# Editing a nanobody against an M15B peptidase domain

The target is a peptidase M15B domain-containing protein from a Gammaproteobacteria bacterium: MSKERVFRSVAESNVIVELHQKLGIPADYAARTGLVQQRTPDDLVDIGVDVFDRPQRLRMEAATAWAGLVEAASLDGVTVQLVSAYRSFEYQVDLIQRKVEAGESIREILTRIAAPGYSEHQGGCAVDVTSPGSDSLTELFEETQAFRWLVASAVDHQFVLSYPRSNPYGVVFEPWHWCYQPIE

The starting binder is a 123-residue nanobody: QVQLVESGGGLVQAGGSLRLSCAASGRTSDTLAIGWFRQAPGKERESVAAIELKRGRTHYADSVKGRFTISRDNSKNTVYLQMNSLKPEDTAVYYCAADTQGGGLNPHWYDYWGQGTQVTVSS

Predicted complex (target, then binder):
């Protein structure tokens, strides 16, 4: 690891620790959950609009893989739709802060929303998905043809289901959340 | 910063109707949907209905389908819940909420909440 990368990593970690303390996030969050600290990418590209007509972005490699996944699904008669993709560190801070202000406990929030710095969406490789006729961000997505297709096929495009039932991360089951795994 | 103010609650006999209003103000550009939720004493908060602000798609809990209608008036930045054929089990505090994440009817994805308006349905 270059000196520049190590130095940047330490500086980002200090900001994260201070914000976690301010939000009431336990100091041992990363160790307890096993979630990986995410780096904000420098190669974000546009991937079109989501089902709410918002422009969305992914890292270049993930964007290429995502396009291939959507095309492969379409050839099999399956429509996979985008709900969200890249979400900034600042977006995550603001989101959690709003939920705390609305009276939710930080412990409950963290079962559904990764702490700032630990969301795979910040890394630019994760998508939340849906399909026609399905509501977004619901466990009922598991019952769709699209979910069955993803279970069988997403790995061929380097996308994996990050939060299956009984995952070790303390995150609820999220059948909509798929993350590109770079080939090294 | 989204502010939500509910109105229109009250006492009504079973079989009657009420119309709830939710006035949204502040920075609403990131809001994807407005939803209605309710909570009876001693019970968990439950979903009632939601409307997507761009496309107008509506979502309803099974317990209210066919009786309740969610709608909006873009000129007044207001979302309505028309409640017909009311039953005693509809008695609750009704909350308006704003969703910036795209979670449909799941209250865990709603970020801004109003203070609530009481609906009481007598038998």
């Amino acid at each position: 690891m270059s000196k520049e990368r190590v130095f940047r990593s330490v500086a980002e970690s200090n900001v994260i620790v201070e914000l976690h303390q301010k939000l009431g996030i336990p100091a041992d969050y990363a160790a307890r959950t096993g979630l990986v600290q995410q780096r904000t990418p420098d190669d974000l590209v546009d991937i079109g609009v989501d089902v709410f007509d918002r422009p969305q972005r992914l890292r270049m490699e993930a964007a290429t893989a995502w396009a291939g996944l959507v095309e492969a699904a379409s050839l099999d008669g399956v429509t996979v739709q985008l709900v969200s993709a890249y979400r900034s560190f600042e977006y995550q801070v603001d989101l959690i802060q709003r939920k705390v202000e609305a009276g939710e406990s930080i412990r409950e929030i963290l079962t559904r929303i990764a702490a700032p710095g630990y969301s795979e969406h910040q890394g630019g490789c994760a998508v939340d998905v849906t399909s026609p006729g399905s509501d977004s961000l619901t466990e009922l997505f598991e019952e769709t043809q699209a979910f069955r297709w993803l279970v069988a096929s997403a790995v061929d495009h380097q996308f994996v289901l990050s939060y299956p039932r009984s995952n070790p991360y303390g995150v609820v089951f999220e059948p909509w959340h798929w993350c590109y795994q770079p080939i090294e | 910063q989204v502010q939500l103010v509910e109105s229109g609650g009250g006492l009504v006999q079973a079989g009657g109707s009420l119309r709830l209003s939710c006035a949204a103000s502040g920075r609403t550009s990131d809001t994807l949907a407005i939803g209605w939720f309710r909570q009876a004493p001693g019970k968990e908060r439950e979903s009632v209905a939601a409307i997507e602000l761009k496309r107008g798609r509506t979502h309803y809990a099974d317990s209210v389908k066919g009786r309740f209608t969610i709608s909006r008036d873009n000129s007044k930045n207001t979302v309505y819940l028309q409640m017909n054929s009311l039953k005693p089990e509809d008695t609750a505090v009704y909350y308006c909420a704003a969703d910036t994440q795209g979670g449909g009817l799941n209250p865990h994805w709603y970020d801004y909440w109003g203070q609530g308006t009481q609906v009481t349905v007598s038998s």

The target site includes helix residues Y91, L95, R98, K99 and R112, a patch from D50 to R54, and a loop from G133 to L137. Numbering runs sequentially along each chain and follows no antibody scheme.

None of these binders has been made or assayed, so every structure and outcome is computed. Each step edits the current lead, the best design so far, and is compared with it.

## Step 1: D111L

Binder D111, in CDR3, forms salt bridges with target R98 and K99. Can leucine replace it?

Prediction: The edit destabilizes the modelled complex. Leucine packs against both residues but cannot pair with their charges, the likely cost. Binder T100 and Y110 also lose hydrogen bonds to them.

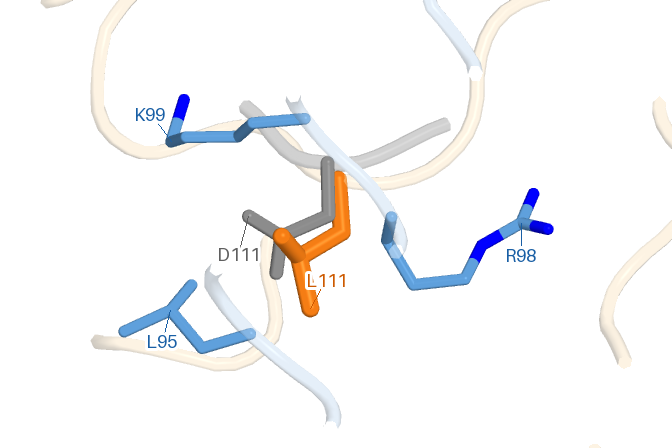
D111L near target L95, R98 and K99, with the old side chain gray, the new one orange and target residues blue. In every panel, a dashed line is a polar contact in that particular model; the discussion ignores those that don't recur across predictions.

## Step 2: G102K

Binder G102, in CDR3, grazes target F52, S136 and L137. What does lysine do here?

Prediction: The nanobody is far less likely to bind, by the model. No reliable pose emerges, so crowding by the long, charged side chain is only a guess.

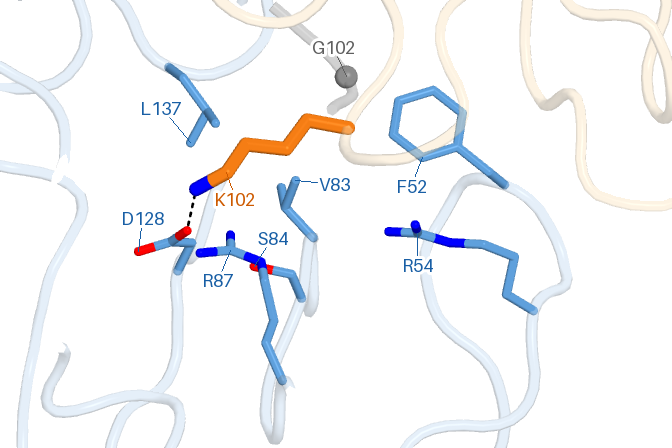
G102K with target F52, R54, R87 and L137.

## Step 3: W109A

In CDR3, binder W109 rests against target R112, L137 and W176 and hydrogen-bonds to the L137 backbone. What happens with alanine?

Prediction: The edit stabilizes the modelled complex, and this design becomes the current lead. Alanine makes no lasting contact, but binder G102 gains a hydrogen bond to target S136, and binder N106 to the L137 backbone. Removing the bulky ring may let CDR3 settle against that loop.

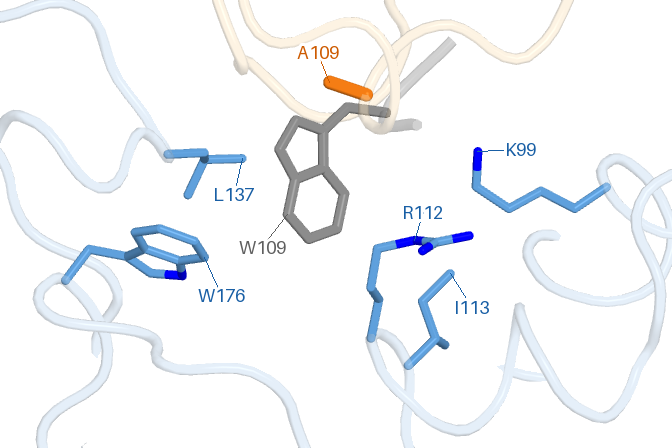
W109A with target R112, L137 and W176.

## Step 4: Y112D

Binder Y112, in CDR3, lies against target R98. How does an opposite charge compare with the ring?

Prediction: By the model, the variant is less likely to bind. Aspartate does form a salt bridge with R98, but this apparently fails to replace tyrosine's packing.

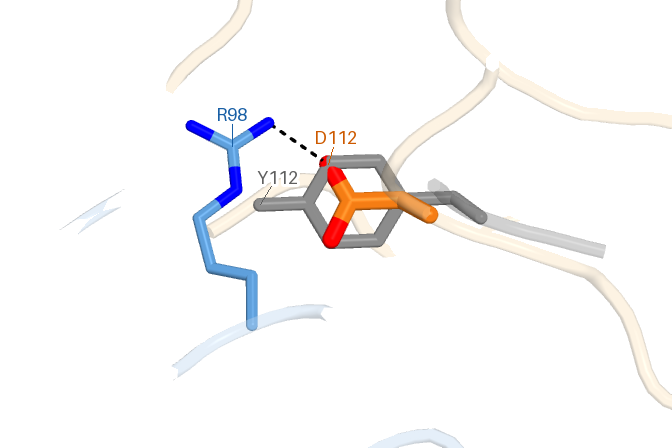
Y112D beside target R98.

## Step 5: H108Y

Binder H108, in CDR3, packs against and hydrogen-bonds to target R112, while its backbone bonds to target K99. Can tyrosine do that job?

Prediction: The nanobody is about as likely to bind, by the model, and the current lead stays. Tyrosine keeps these contacts, suggesting that either polar ring suits the arginine.

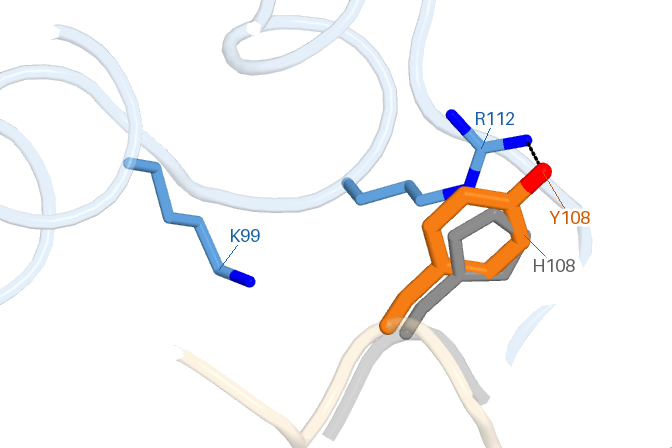
H108Y with target K99 and R112.

## Step 6: G102W

The backbone of binder G102 now hydrogen-bonds to target S136. How does tryptophan fare here?

Prediction: It is expected to destabilize the complex. The ring touches target F52, V83, T130 and the S134–L137 stretch, and new hydrogen bonds form. However, binder E52 leaves target F52, R55 loses its salt bridge to target D53, and T100 its bond to target R98. The bulk seems to gain contacts by displacing others.

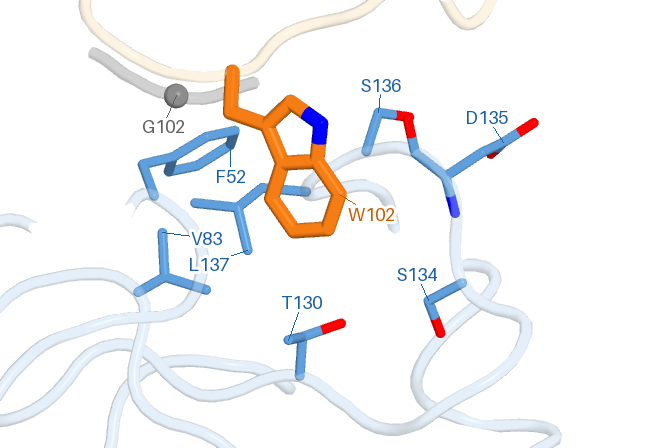
G102W among target F52, V83, D135 and L137.

## Step 7: D99S

Binder D99, in CDR3, has no lasting contact with the target. Does serine make a difference?

Prediction: The variant is more likely to bind, by the model, and becomes the current lead, keeping W109A. Serine makes no stable contact either. Elsewhere, binder R57 bonds to the target S134 backbone, and the binder L105 backbone to target D135, while the G102–S136 bond and D111–K99 salt bridge disappear. The effect is probably indirect, through CDR3's shape.

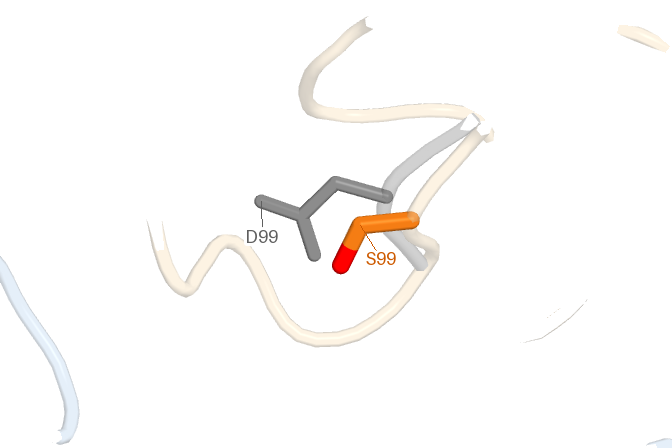
D99S, with no target residue near enough to draw.

## Step 8: K54Q

Binder K54, in CDR2, sits against target D53. Will neutral glutamine serve?

Prediction: The swap destabilizes the modelled complex. Glutamine only brushes target F52 and D53. Lysine's reach and positive charge probably suit this acidic spot better.

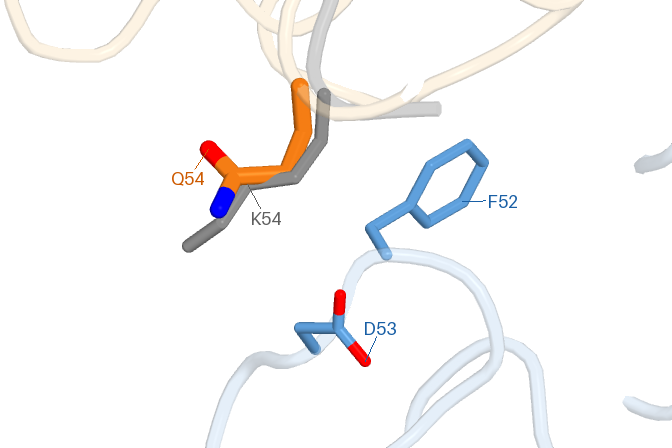
K54Q near target F52 and D53.

## Step 9: G102A

Binder G102 now only skims target F52 and S136. What does a single methyl group change?

Prediction: This design is less likely to bind, by the model. Alanine meets target L137, and binder H59 and T100 gain hydrogen bonds, so the contacts do not explain the loss. With lysine and tryptophan also behind, the loop may need glycine's flexibility or small size.

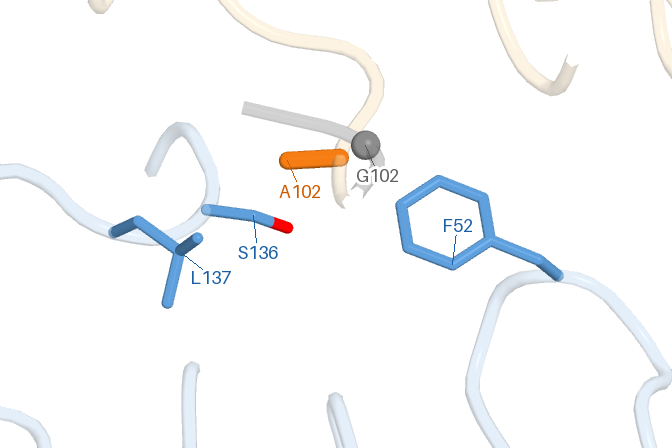
G102A with target F52, S136 and L137.

## Step 10: H108S

Binder H108 still holds target R112 with its side chain and K99 with its backbone. Is serine enough?

Prediction: The edit is expected to destabilize the complex. The K99 bond survives, but contact with R112 is lost. Given the tyrosine result, reaching that arginine seems to matter.

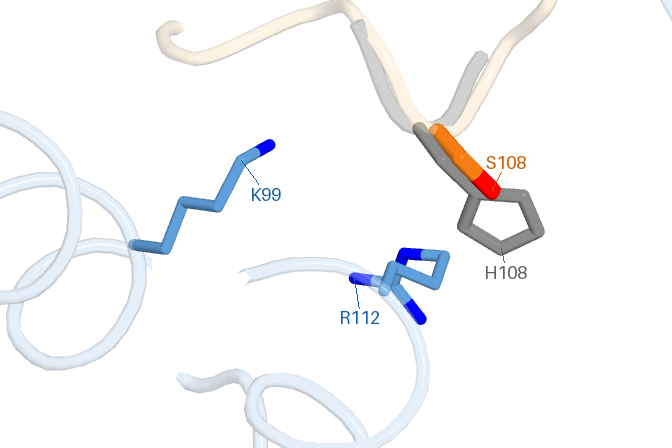
H108S with target K99 and R112.

## Step 11: L32P

Binder L32, in CDR1, nestles against target F52 and R54. What about proline?

Prediction: Modelled stability is essentially unchanged, and the current lead keeps leucine. Proline touches the same pair, while binder T100 gains a backbone bond to target R54 and binder D111 meets target L95. Either nonpolar side chain seems adequate.

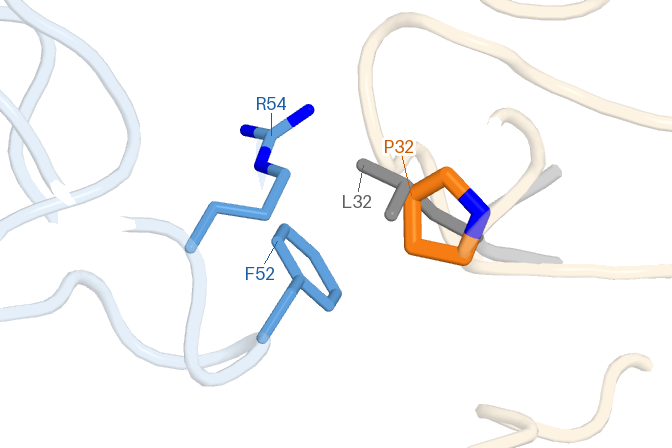
L32P beside target F52 and R54.

## Step 12: Y112W

Binder Y112 still leans on target R98. How does a larger ring compare?

Prediction: By the model, tryptophan makes the nanobody less likely to bind. It also packs against R98, leaving no clear explanation in the contacts. Tyrosine's particular shape may fit better than either replacement.

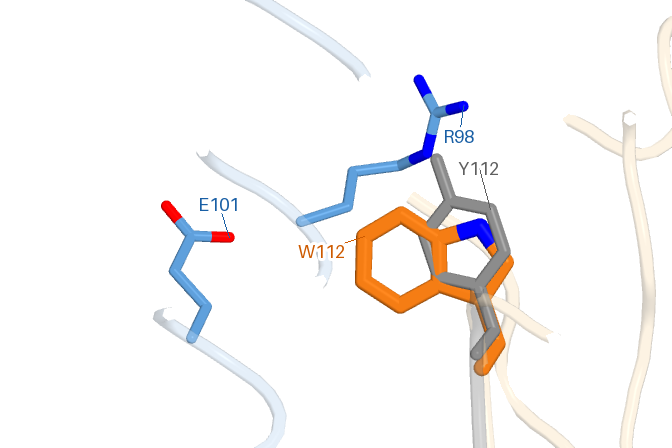
Y112W near target R98 and E101.

## Step 13: N106G

Binder N106, in CDR3, hydrogen-bonds to the backbone of target L137. What follows if glycine takes over?

Prediction: The edit greatly destabilizes the modelled complex, and no dependable pose is found. Removing the amide and loosening the loop may together cost CDR3 an anchor.

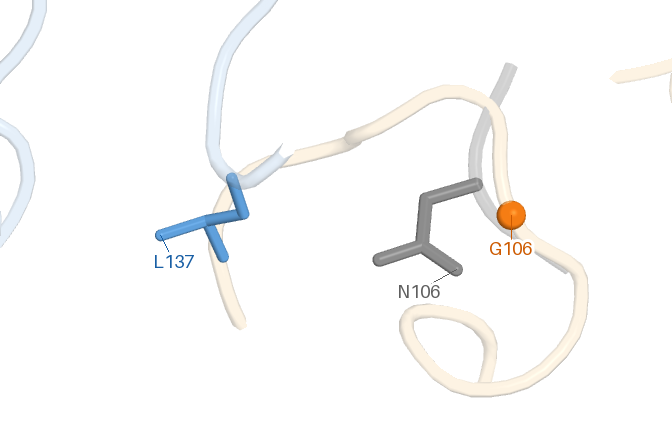
N106G beside target L137.

## Step 14: Q101Y

Binder Q101, in CDR3, touches target L95. How does tyrosine suit this hydrophobic neighbor?

Prediction: The variant is much less likely to bind, by the model. Its placement is too uncertain to assign contacts, though a rigid ring may not fit where flexible glutamine does.

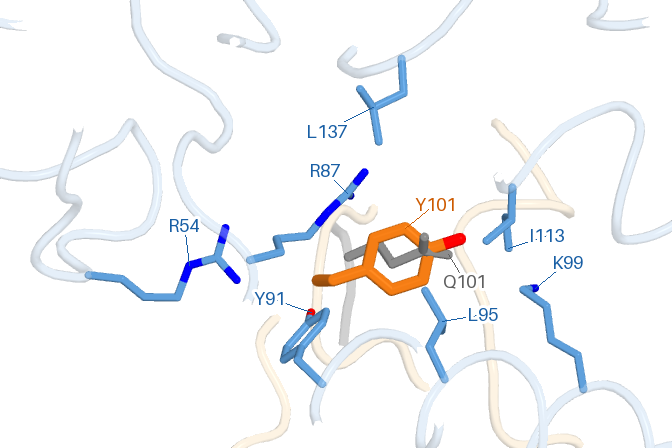
Q101Y with target Y91, L95 and K99.

## Step 15: D111Y

Binder D111 now packs against target R98 and forms a salt bridge with it. Can tyrosine stand in?

Prediction: It is expected to destabilize the complex. The nanobody adopts a different pose, with tyrosine against target P164 and Y169 and bonded to the L161 backbone. As with leucine, losing the negative charge is a plausible cause.

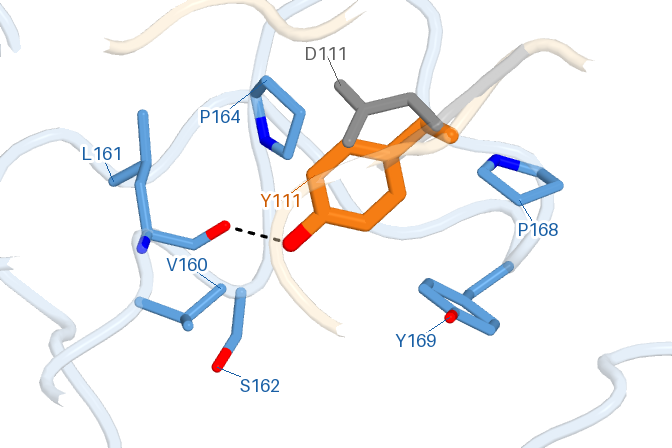
D111Y near target L161, P164 and Y169, with the old binder laid onto the new pose.

## Step 16: G104A

The backbone of binder G104, in CDR3, hydrogen-bonds to target D135. How does this glycine respond to alanine?

Prediction: The nanobody is roughly as likely to bind, by the model, so the current lead stands. Binder R57 loses its bond to target S134, but the D135 bond persists, presumably because it needs no particular side chain.

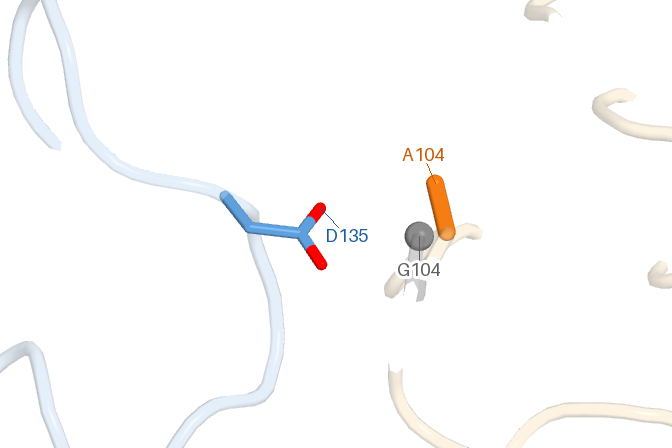
G104A beside target D135.

## Step 17: T100P

Binder T100, in CDR3, hydrogen-bonds to target R98. What does proline do here?

Prediction: It strongly destabilizes the modelled complex. Proline only packs against R98, and binder Y110 loses its backbone bond to target K99, although D111 regains its K99 salt bridge. The missing hydroxyl and constrained backbone may both contribute.

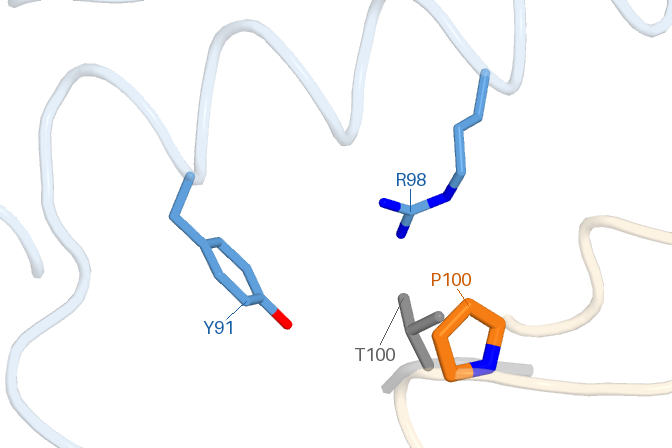
T100P with target Y91 and R98.

## Step 18: A109M

Binder A109 has only glancing contact with target K99 and L137. How does methionine compare?

Prediction: The design is less likely to bind, by the model. Methionine reaches target L137 and W176, as tryptophan did. Both trail alanine, suggesting that bulk here hinders the rest of CDR3.

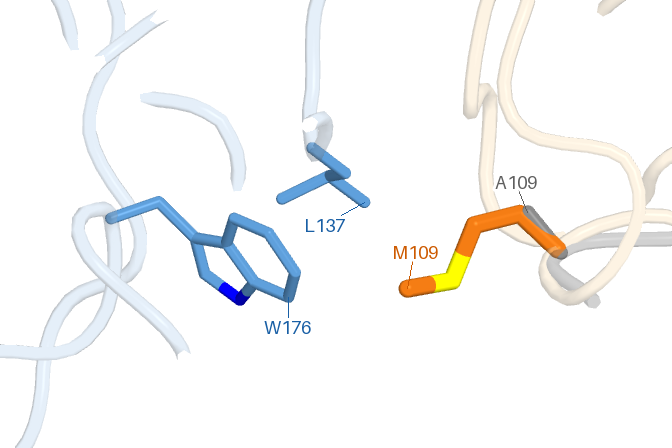
A109M with target L137 and W176.

## The resulting design

The best design carries W109A and D99S: QVQLVESGGGLVQAGGSLRLSCAASGRTSDTLAIGWFRQAPGKERESVAAIELKRGRTHYADSVKGRFTISRDNSKNTVYLQMNSLKPEDTAVYYCAASTQGGGLNPHAYDYWGQGTQVTVSS

By the model, it is far more likely to bind than the start, and its interface is predicted with confidence.

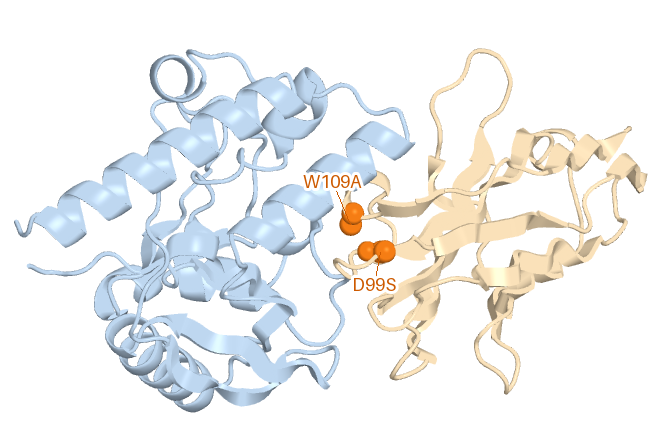
The whole complex, with the target pale blue, the binder pale orange and the changed side chains as orange spheres.

## What this target wants

Against target R98, the predictions favor binder T100 for hydrogen bonding, acidic D111 for charge pairing and Y112 for packing. Target R112 suits histidine or tyrosine at binder 108, while target K99 bonds to the binder backbone at 108 and 110. Glutamine is preferred to tyrosine at binder 101, beside target L95.

Along the target's S134–L137 loop, the favored design uses the N106 amide, R57 and the backbone at 104 and 105. At the target's F52–R54 patch, it offers a nonpolar residue at 32 and positive K54 and R55 toward D53.

The predictions also favor small residues in CDR3: serine at 99, glycine at 102 and alanine at 109. They argue against proline at 100, glycine at 106, uncharged replacements at 111, and added bulk at 102 or 109, even when it brings new contacts.